# Substitutions in a Minibinder Against a PaaI Family Thioesterase

The target is a PaaI family thioesterase from Novosphingopyxis.

Target sequence: MTRTIADNPWFDHRPDPDNPGWMTWNAKDNSRFNGFLGPVSIRGDDAEDAGWVRMTPEHKHSNFGDNVHGGTILGFIDVCLFAGSYALGIDLGGRAVTVELSTQFVGAAKVGVALDCRLESVRETGRLLFLRGMLMQRPTKDADYANVASFTAILRKGLPRT

Starting binder sequence: HPKRKPPGEPINPEVFRMLVRALSSNAMARAAEEGIDGPSDAQLDRIIREIIHELGVDDDDSDEDIDALVRASIARIRAAQ

Folding the sequences together gives this model.
């Protein structure tokens, strides 16, 4: 069944000129945490039944070893749960909340390289959404992805907006 | 492409593990909210079933699957002590 996605009054969502085929997902109020992550873009993938989310880490996102800080990774994953669900066409309703998040760090992420999340819905009930995802990087579109982190999450969906 | 479970099919093992993690953690938090120190298995059984109902897990799953979730969640709590 195709789900209707309501307009989000909090995020800009338009074609991303820096990432053809992607749409922006930038908080209109960029003074908060989402602004710290920088530009975020999303893309639906009907062929793979996946939602994709992208950010490009900057120096401010790094750790003392010049890789992306684990805290940035966790913060981005939290954003991916909501942005990626939107990309999947899933209506989270109002005030959806995370019930559980489990993350496995499997590789370092590099600053200056797009950090991509592939998100899948594992199960959906009337009140819950079960998600899994993988954060990955590749230096070019022709390269193989390297894994950065895997995760699973349970969201409690909010009240229907329509 | 909603990921609903076919009728009569057991809970997906990945979903089962995710639920057990969530239920065990939420049950201990709820026991603390109720002022229960060192909850008994009977108290945990009640609390976990309340949480299962609130989350809507029992809307889609058999009584046998719900019983398995409760048992596994209590076992996880006891293994952490």
């Amino acid at each position: 069944m195709t789900r209707t996605i309501a307009d989000n009054p909090w995020f800009d969502h338009r074609p991303d000129p820096d990432n053809p085929g992607w749409m922006t997902w930038n908080a209109k109020d960029n003074s908060r945490f989402n602004g710290f992550l920088g530009p975020v873009s999303i893309r639906g993938d009907d062929a793979e039944d996946a939602g994709w989310v992208r950010m490009t880490p900057e120096h401010k996102h790094s750790n003392f070893g010049d890789n992306v800080h684990g805290g940035t990774i966790l913060g981005f994953i939290d954003v991916c749960l909501f942005a990626g669900s939107y990309a999947l066409g899933i209506d989270l309703g109002g005030r959806a909340v995370t019930v559980e998040l489990s993350t496995q760090f499997v590789g370092a992420a590099k600053v200056g390289v797009a950090l991509d999340c592939r998100l899948e819905s594992v199960r959906e009930t009337g009140r819950l959404l079960f998600l899994r995802g993988m954060l990955m990087q590749r230096p070019t579109k022709d390269a193989d992805y390297a894994n950065v982190a895997s995760f699973t999450a349970i969201l409690r969906k909010g009240l229907p907006r329509t | 492409h909603p990921k609903r479970k076919p009728p009569g099919e057991p809970i997906n093992p990945e979903v089962f593990r995710m639920l057990v993690r969530a239920l065990s953690s939420n049950a201990m938090a709820r026991a603390a909210e109720e002022g229960i120190d060192g909850p008994s298995d009977a108290q945990l059984d009640r609390i976990i079933r309340e949480i299962i109902h609130e989350l809507g897990v029992d809307d889609d799953d058999s009584d046998e699957d719900i019983d398995a979730l409760v048992r596994a969640s209590i076992a996880r709590i006891r293994a952490a002590q």

All structures here are predicted, and every binding outcome is computed from them rather than measured.

## Variant 1

Q: With the starting design as the reference, what does changing the binder's Asn26 to His, in helix 1, do?

A: It is predicted to stabilize the complex. Asn26 has no lasting contact with the target, whereas histidine hydrogen-bonds to the backbone of target Val99. Its ring probably reaches a strand that the shorter amide misses. This variant becomes the reference.

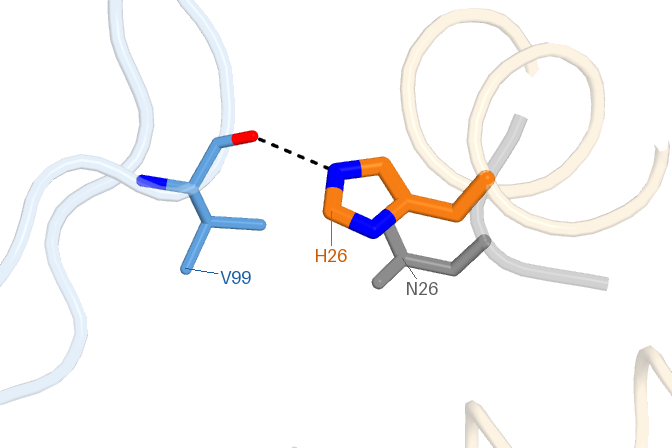
Asn26 to His beside target Val99, with the old side chain in gray, the new one in orange and target residues in blue. Here and below, any dashes link polar atoms that lie close in one sampled model; the text follows the consensus of the predictions, so the two can differ.

## Variant 2

Q: How does Val15 to Met, also in helix 1, fare?

A: It scores below the reference and is dropped. Both side chains rest against target Arg123 and Phe130, so methionine finds no new partner. Meanwhile, binder Asp61 loses its salt bridge to target Arg123, which may account for the decline.

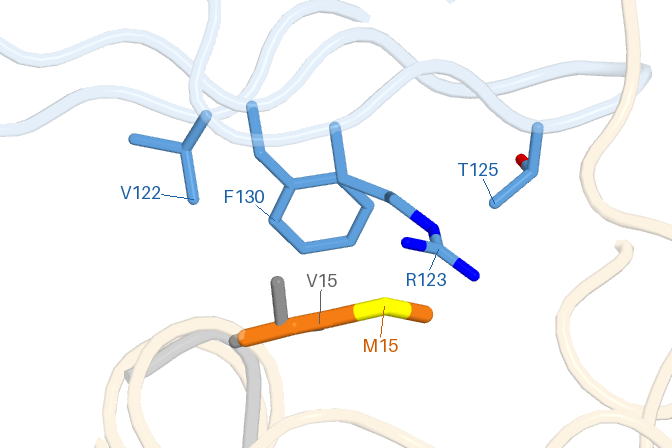
Val15 to Met with target Val122, Arg123, Thr125 and Phe130.

## Variant 3

Q: What happens when Lys3 to Leu, Met18 to Trp, Leu19 to Val and Val57 to Leu are combined?

A: The set is predicted to destabilize the complex severely and is discarded. No reliable binding arrangement emerges. In the reference, loop residues Lys3 and Val57 contribute little contact, but Met18 lies against target Phe130, Thr152, Ala153 and Ile154, and Leu19 also meets Phe130. A bulky tryptophan beside a shortened neighbor may spoil this fit, though no substitution is tested separately.

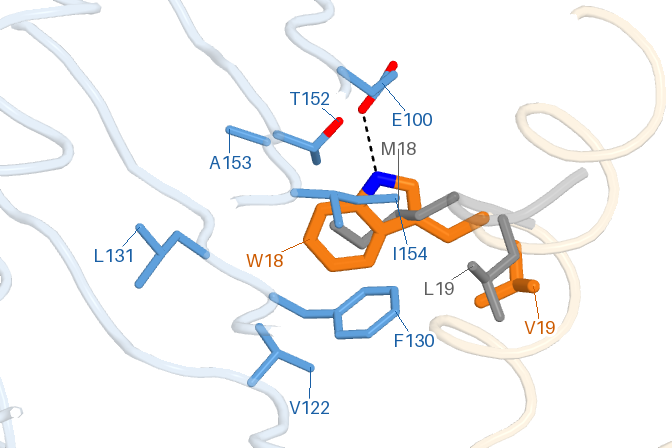
Met18 to Trp and Leu19 to Val near target Phe130, Thr152, Ala153 and Ile154.

## Variant 4

Q: What is the effect of Lys5 to Asp, Met18 to Thr, Leu19 to Trp and His26 to Val together?

A: This variant scores far below the reference, which stays. Its position on the target is uncertain. Aspartate removes a positive loop charge near target Arg123, but valine lacks His26's hydrogen-bonding ring, and both residues 18 and 19 change shape against target Phe130. Any of these could contribute.

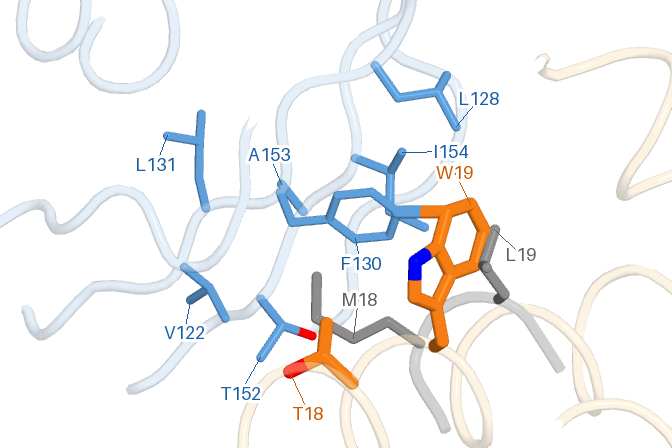
Met18 to Thr and Leu19 to Trp near target Leu128, Phe130 and Ile154.

## Variant 5

Q: Does lengthening a binder loop residue, Asp61 to Glu, matter?

A: The substitution is predicted to be helpful. Either acid forms a salt bridge with target Arg123, and binder Glu14 now also packs against target Arg132. The extra methylene may let the charges pair while helix 1 settles more comfortably. This is the new reference.

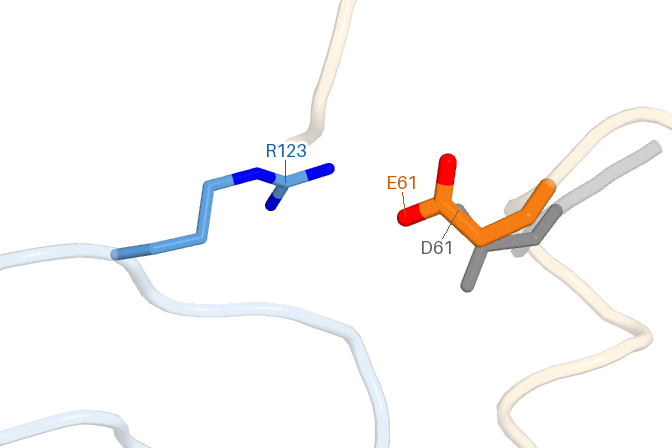
Asp61 to Glu beside target Arg123.

## Variant 6

Q: How do Val15 to Ile, Met18 to Leu, Arg21 to Asn and Leu55 to Arg perform as a group?

A: They are predicted to be very harmful and are not kept. The binder has no dependable placement. Arg21's salt bridge to target Glu100 is unavailable to asparagine, and arginine puts a charge where Leu55, in helix 2, meets target Val99 and Leu128. Residues 15 and 18 stay hydrophobic but change shape against target Phe130. The blame cannot be apportioned.

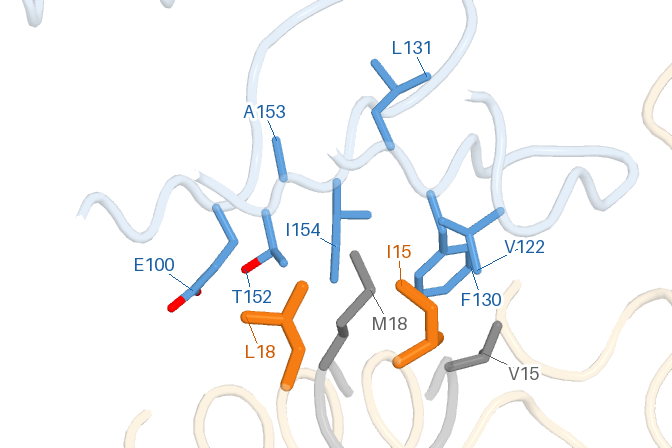
Met18 to Leu and Val15 to Ile near target Val122, Phe130, Thr152 and Ile154.

## Variant 7

Q: What follows from Lys3 to Arg in the N-terminal loop?

A: It scores level with the reference and is not adopted. Lysine only grazes target Glu124, and arginine only grazes target Arg123 and Glu124. Exchanging positive side chains apparently matters little with such faint contact.

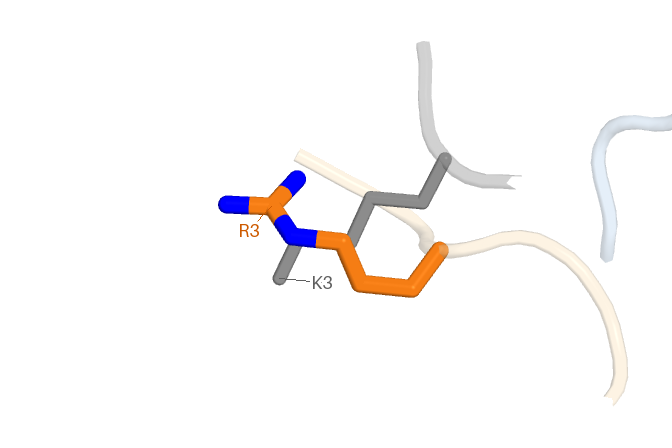
Lys3 to Arg, with no target residue near enough to draw.

## Variant 8

Q: What about Asn12 to Asp, in the loop before helix 1?

A: The substitution is predicted to be harmless but brings no gain, so the reference stands. Neither residue keeps a contact with the target, leaving the added charge without a partner in this model.

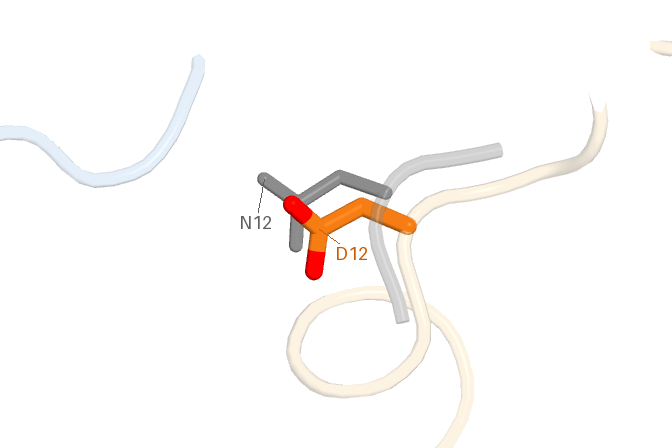
Asn12 to Asp, with no target residue near enough to draw.

## Variant 9

Q: What results from combining Pro2 to Ser, Asn12 to Asp, Val15 to Met and Glu34 to Met?

A: The combination is predicted to stabilize the complex and becomes the reference. Asp12 now forms a salt bridge with target Arg123, while binder Glu61 loses its own. Met15 keeps valine's contacts and adds target Thr125. Ser2 gives up proline's packing on target Glu124, but binder Arg4 now packs there and Lys5 pairs with it backbone to backbone. Binder Asp60 hydrogen-bonds to the backbone of target Gly126. Residue 34, in helix 1, stays out of contact.

Neither Asp12 nor Met15 helps alone in the earlier references, so the gain seems to depend on context, perhaps including a loop freed by losing proline.

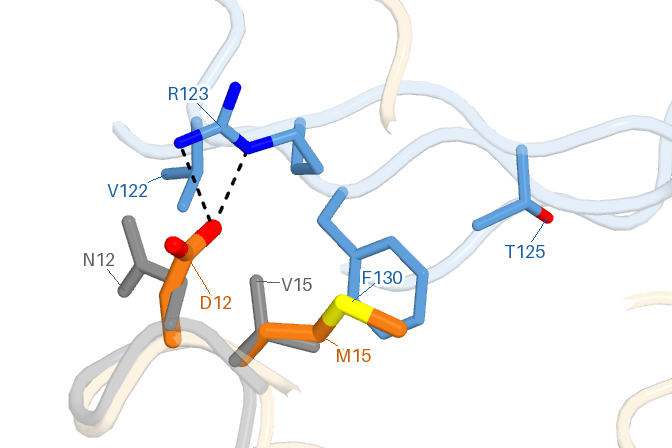
Val15 to Met and Asn12 to Asp with target Val122, Arg123, Thr125 and Phe130.

## Variant 10

Q: How does the complex respond to Leu19 to Gln in helix 1?

A: It is predicted to be strongly destabilized, so Leu19 stays. Glutamine still touches target Phe130, but binder Asp12 loses its salt bridge and Glu14 loses its packing on target Val122 and Arg132. A polar amide probably suits the aromatic surface poorly, unsettling the helix.

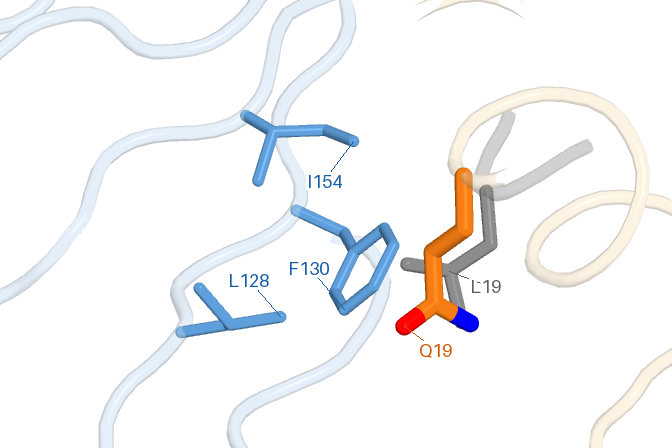
Leu19 to Gln with target Leu128, Phe130 and Ile154.

## Variant 11

Q: What does Met18 to Ile do on its own?

A: It scores below the reference and is set aside. Isoleucine retains target Val122, Phe130, Thr152 and Ile154 but misses Ala153. Methionine's longer, unbranched chain likely fills this patch better.

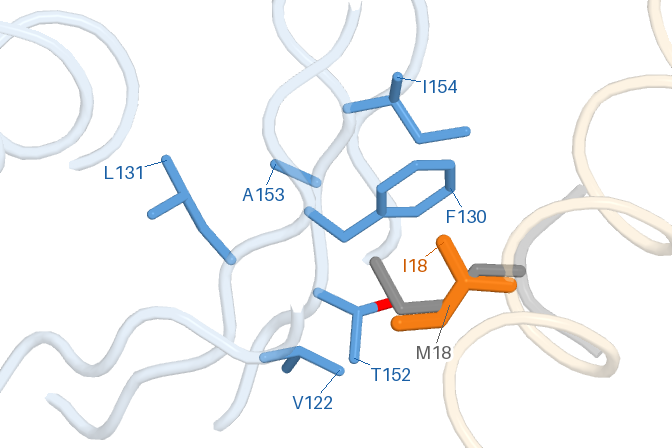
Met18 to Ile with target Val122, Phe130, Thr152, Ala153 and Ile154.

## Variant 12

Q: What comes of Glu14 to Asp in helix 1?

A: It is predicted to be harmful, and Glu14 is retained. The salt bridge to target Arg132 survives, but packing on target Val122 and Arg132 disappears, and binder Met18 loses target Thr152. A new salt bridge from binder Asp59 to target Arg127 does not compensate. Length appears to matter alongside charge.

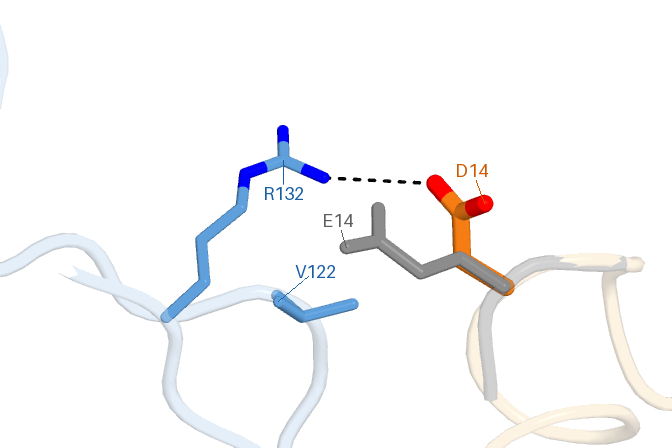
Glu14 to Asp with target Val122 and Arg132.

## Variant 13

Q: Where do Glu14 to Lys, Met18 to Ile, Leu19 to Val and Arg21 to His leave the design?

A: It scores far below the reference and is abandoned. No trustworthy docked structure results. Lysine would face target Arg132 with a like charge, and Ile18 is already unfavorable alone. Residues 19 and 21, which meet target Phe130 and Ser102 respectively, both get shorter. These effects may add up.

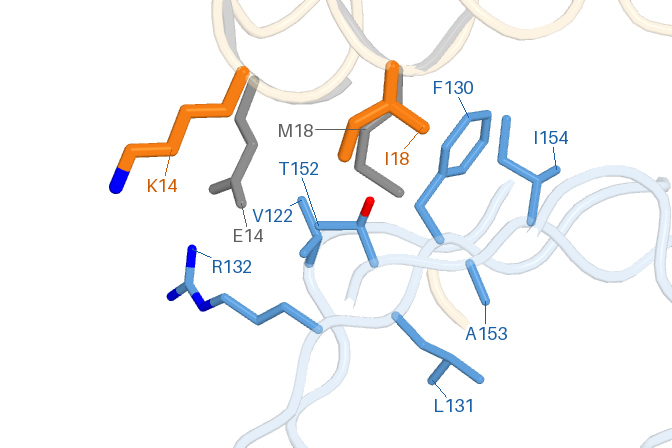
Met18 to Ile and Glu14 to Lys, laid onto the reference's pose, near target Val122, Phe130 and Arg132.

## Variant 14

Q: How does Leu55 to Phe, in helix 2, compare?

A: It is predicted to destabilize the complex, so leucine remains. Phenylalanine keeps the contact with target Val99 and adds target Leu128. The contacts do not explain the decline.

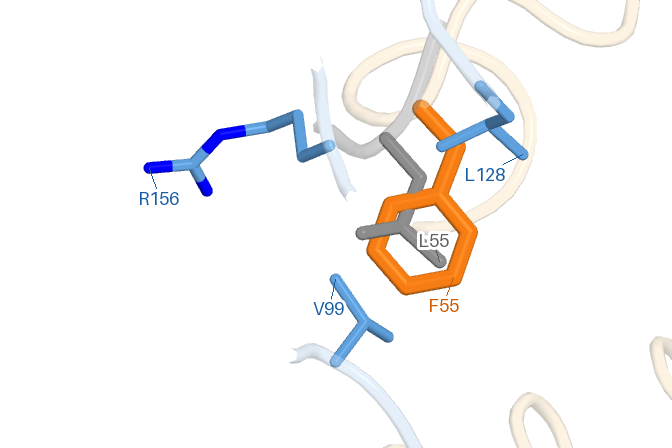
Leu55 to Phe with target Val99, Leu128 and Arg156.

## Variant 15

Q: What is the result of Glu14 to Ser?

A: It is predicted to be highly harmful and is rejected. Serine merely brushes target Val122 and loses both the packing and the salt bridge with target Arg132. It fares worse than aspartate, suggesting that reach and charge each contribute.

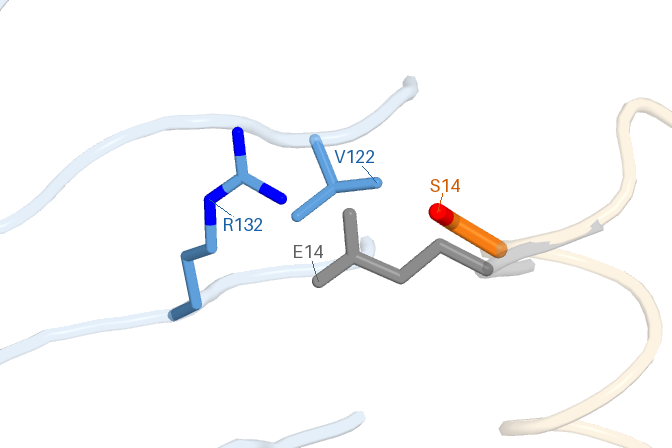
Glu14 to Ser with target Val122 and Arg132.

## Variant 16

Q: What do Arg4 to Glu, Glu14 to Gln, Arg21 to Glu and Glu54 to Asp do together?

A: They score below the reference and are not carried forward. Residue 4 escapes a like charge at target Lys157 but meets another at Glu124, and stops packing on target Glu124 and Thr125. Gln14 keeps target Val122 but only hydrogen-bonds to target Arg132. Glu21 leaves target Ser102 and skims Glu100. Asp54, in helix 2, preserves the backbone hydrogen bond with target Arg156. Poorer charge matching is plausible, but no single cause is isolated.

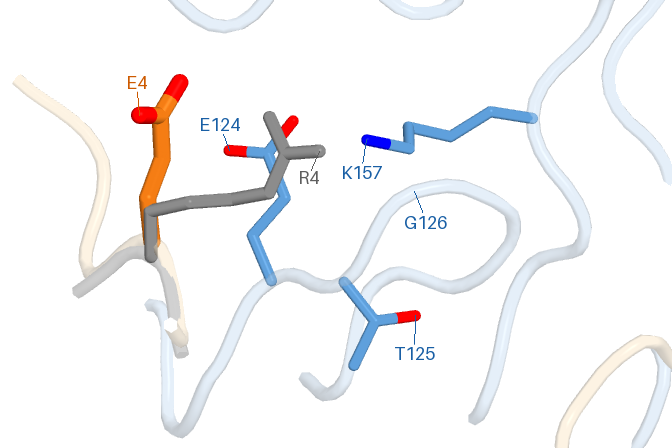
Arg4 to Glu with target Glu124, Thr125, Gly126 and Lys157.

## The best design

Variant 9 is the best overall, scoring far above the start with a confidently predicted interface. It carries Pro2 to Ser, Asn12 to Asp, Val15 to Met, Asn26 to His, Glu34 to Met and Asp61 to Glu.

Final binder sequence: HSKRKPPGEPIDPEMFRMLVRALSSHAMARAAEMGIDGPSDAQLDRIIREIIHELGVDDDESDEDIDALVRASIARIRAAQ

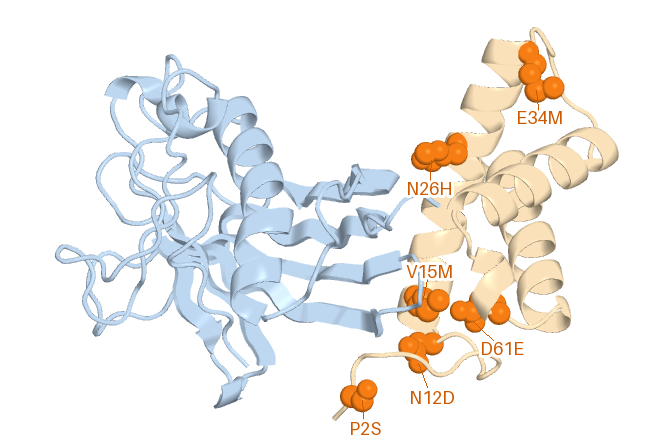
The whole final complex, with the target in pale blue, the binder in pale orange and side chains that differ from the start as orange spheres.

## What this target wants

The predictions favor a helix laying hydrophobic side chains across target Phe130 and its neighboring strands: long, flexible Met18 and nonpolar Leu19, joined by Met15 in the final combination. Around this core, they favor Glu14 for both its length and its charge against target Arg132, an acid paired with target Arg123, and His26 bonded to the backbone of target Val99. Binder Leu55 also rests on that valine, while the N-terminal loop pairs its backbone with target Glu124.

The models argue against shortening residue 14, placing isoleucine at 18, glutamine at 19 or phenylalanine at 55. Every variant that changes Met18 along with several other positions loses a reliable predicted fit.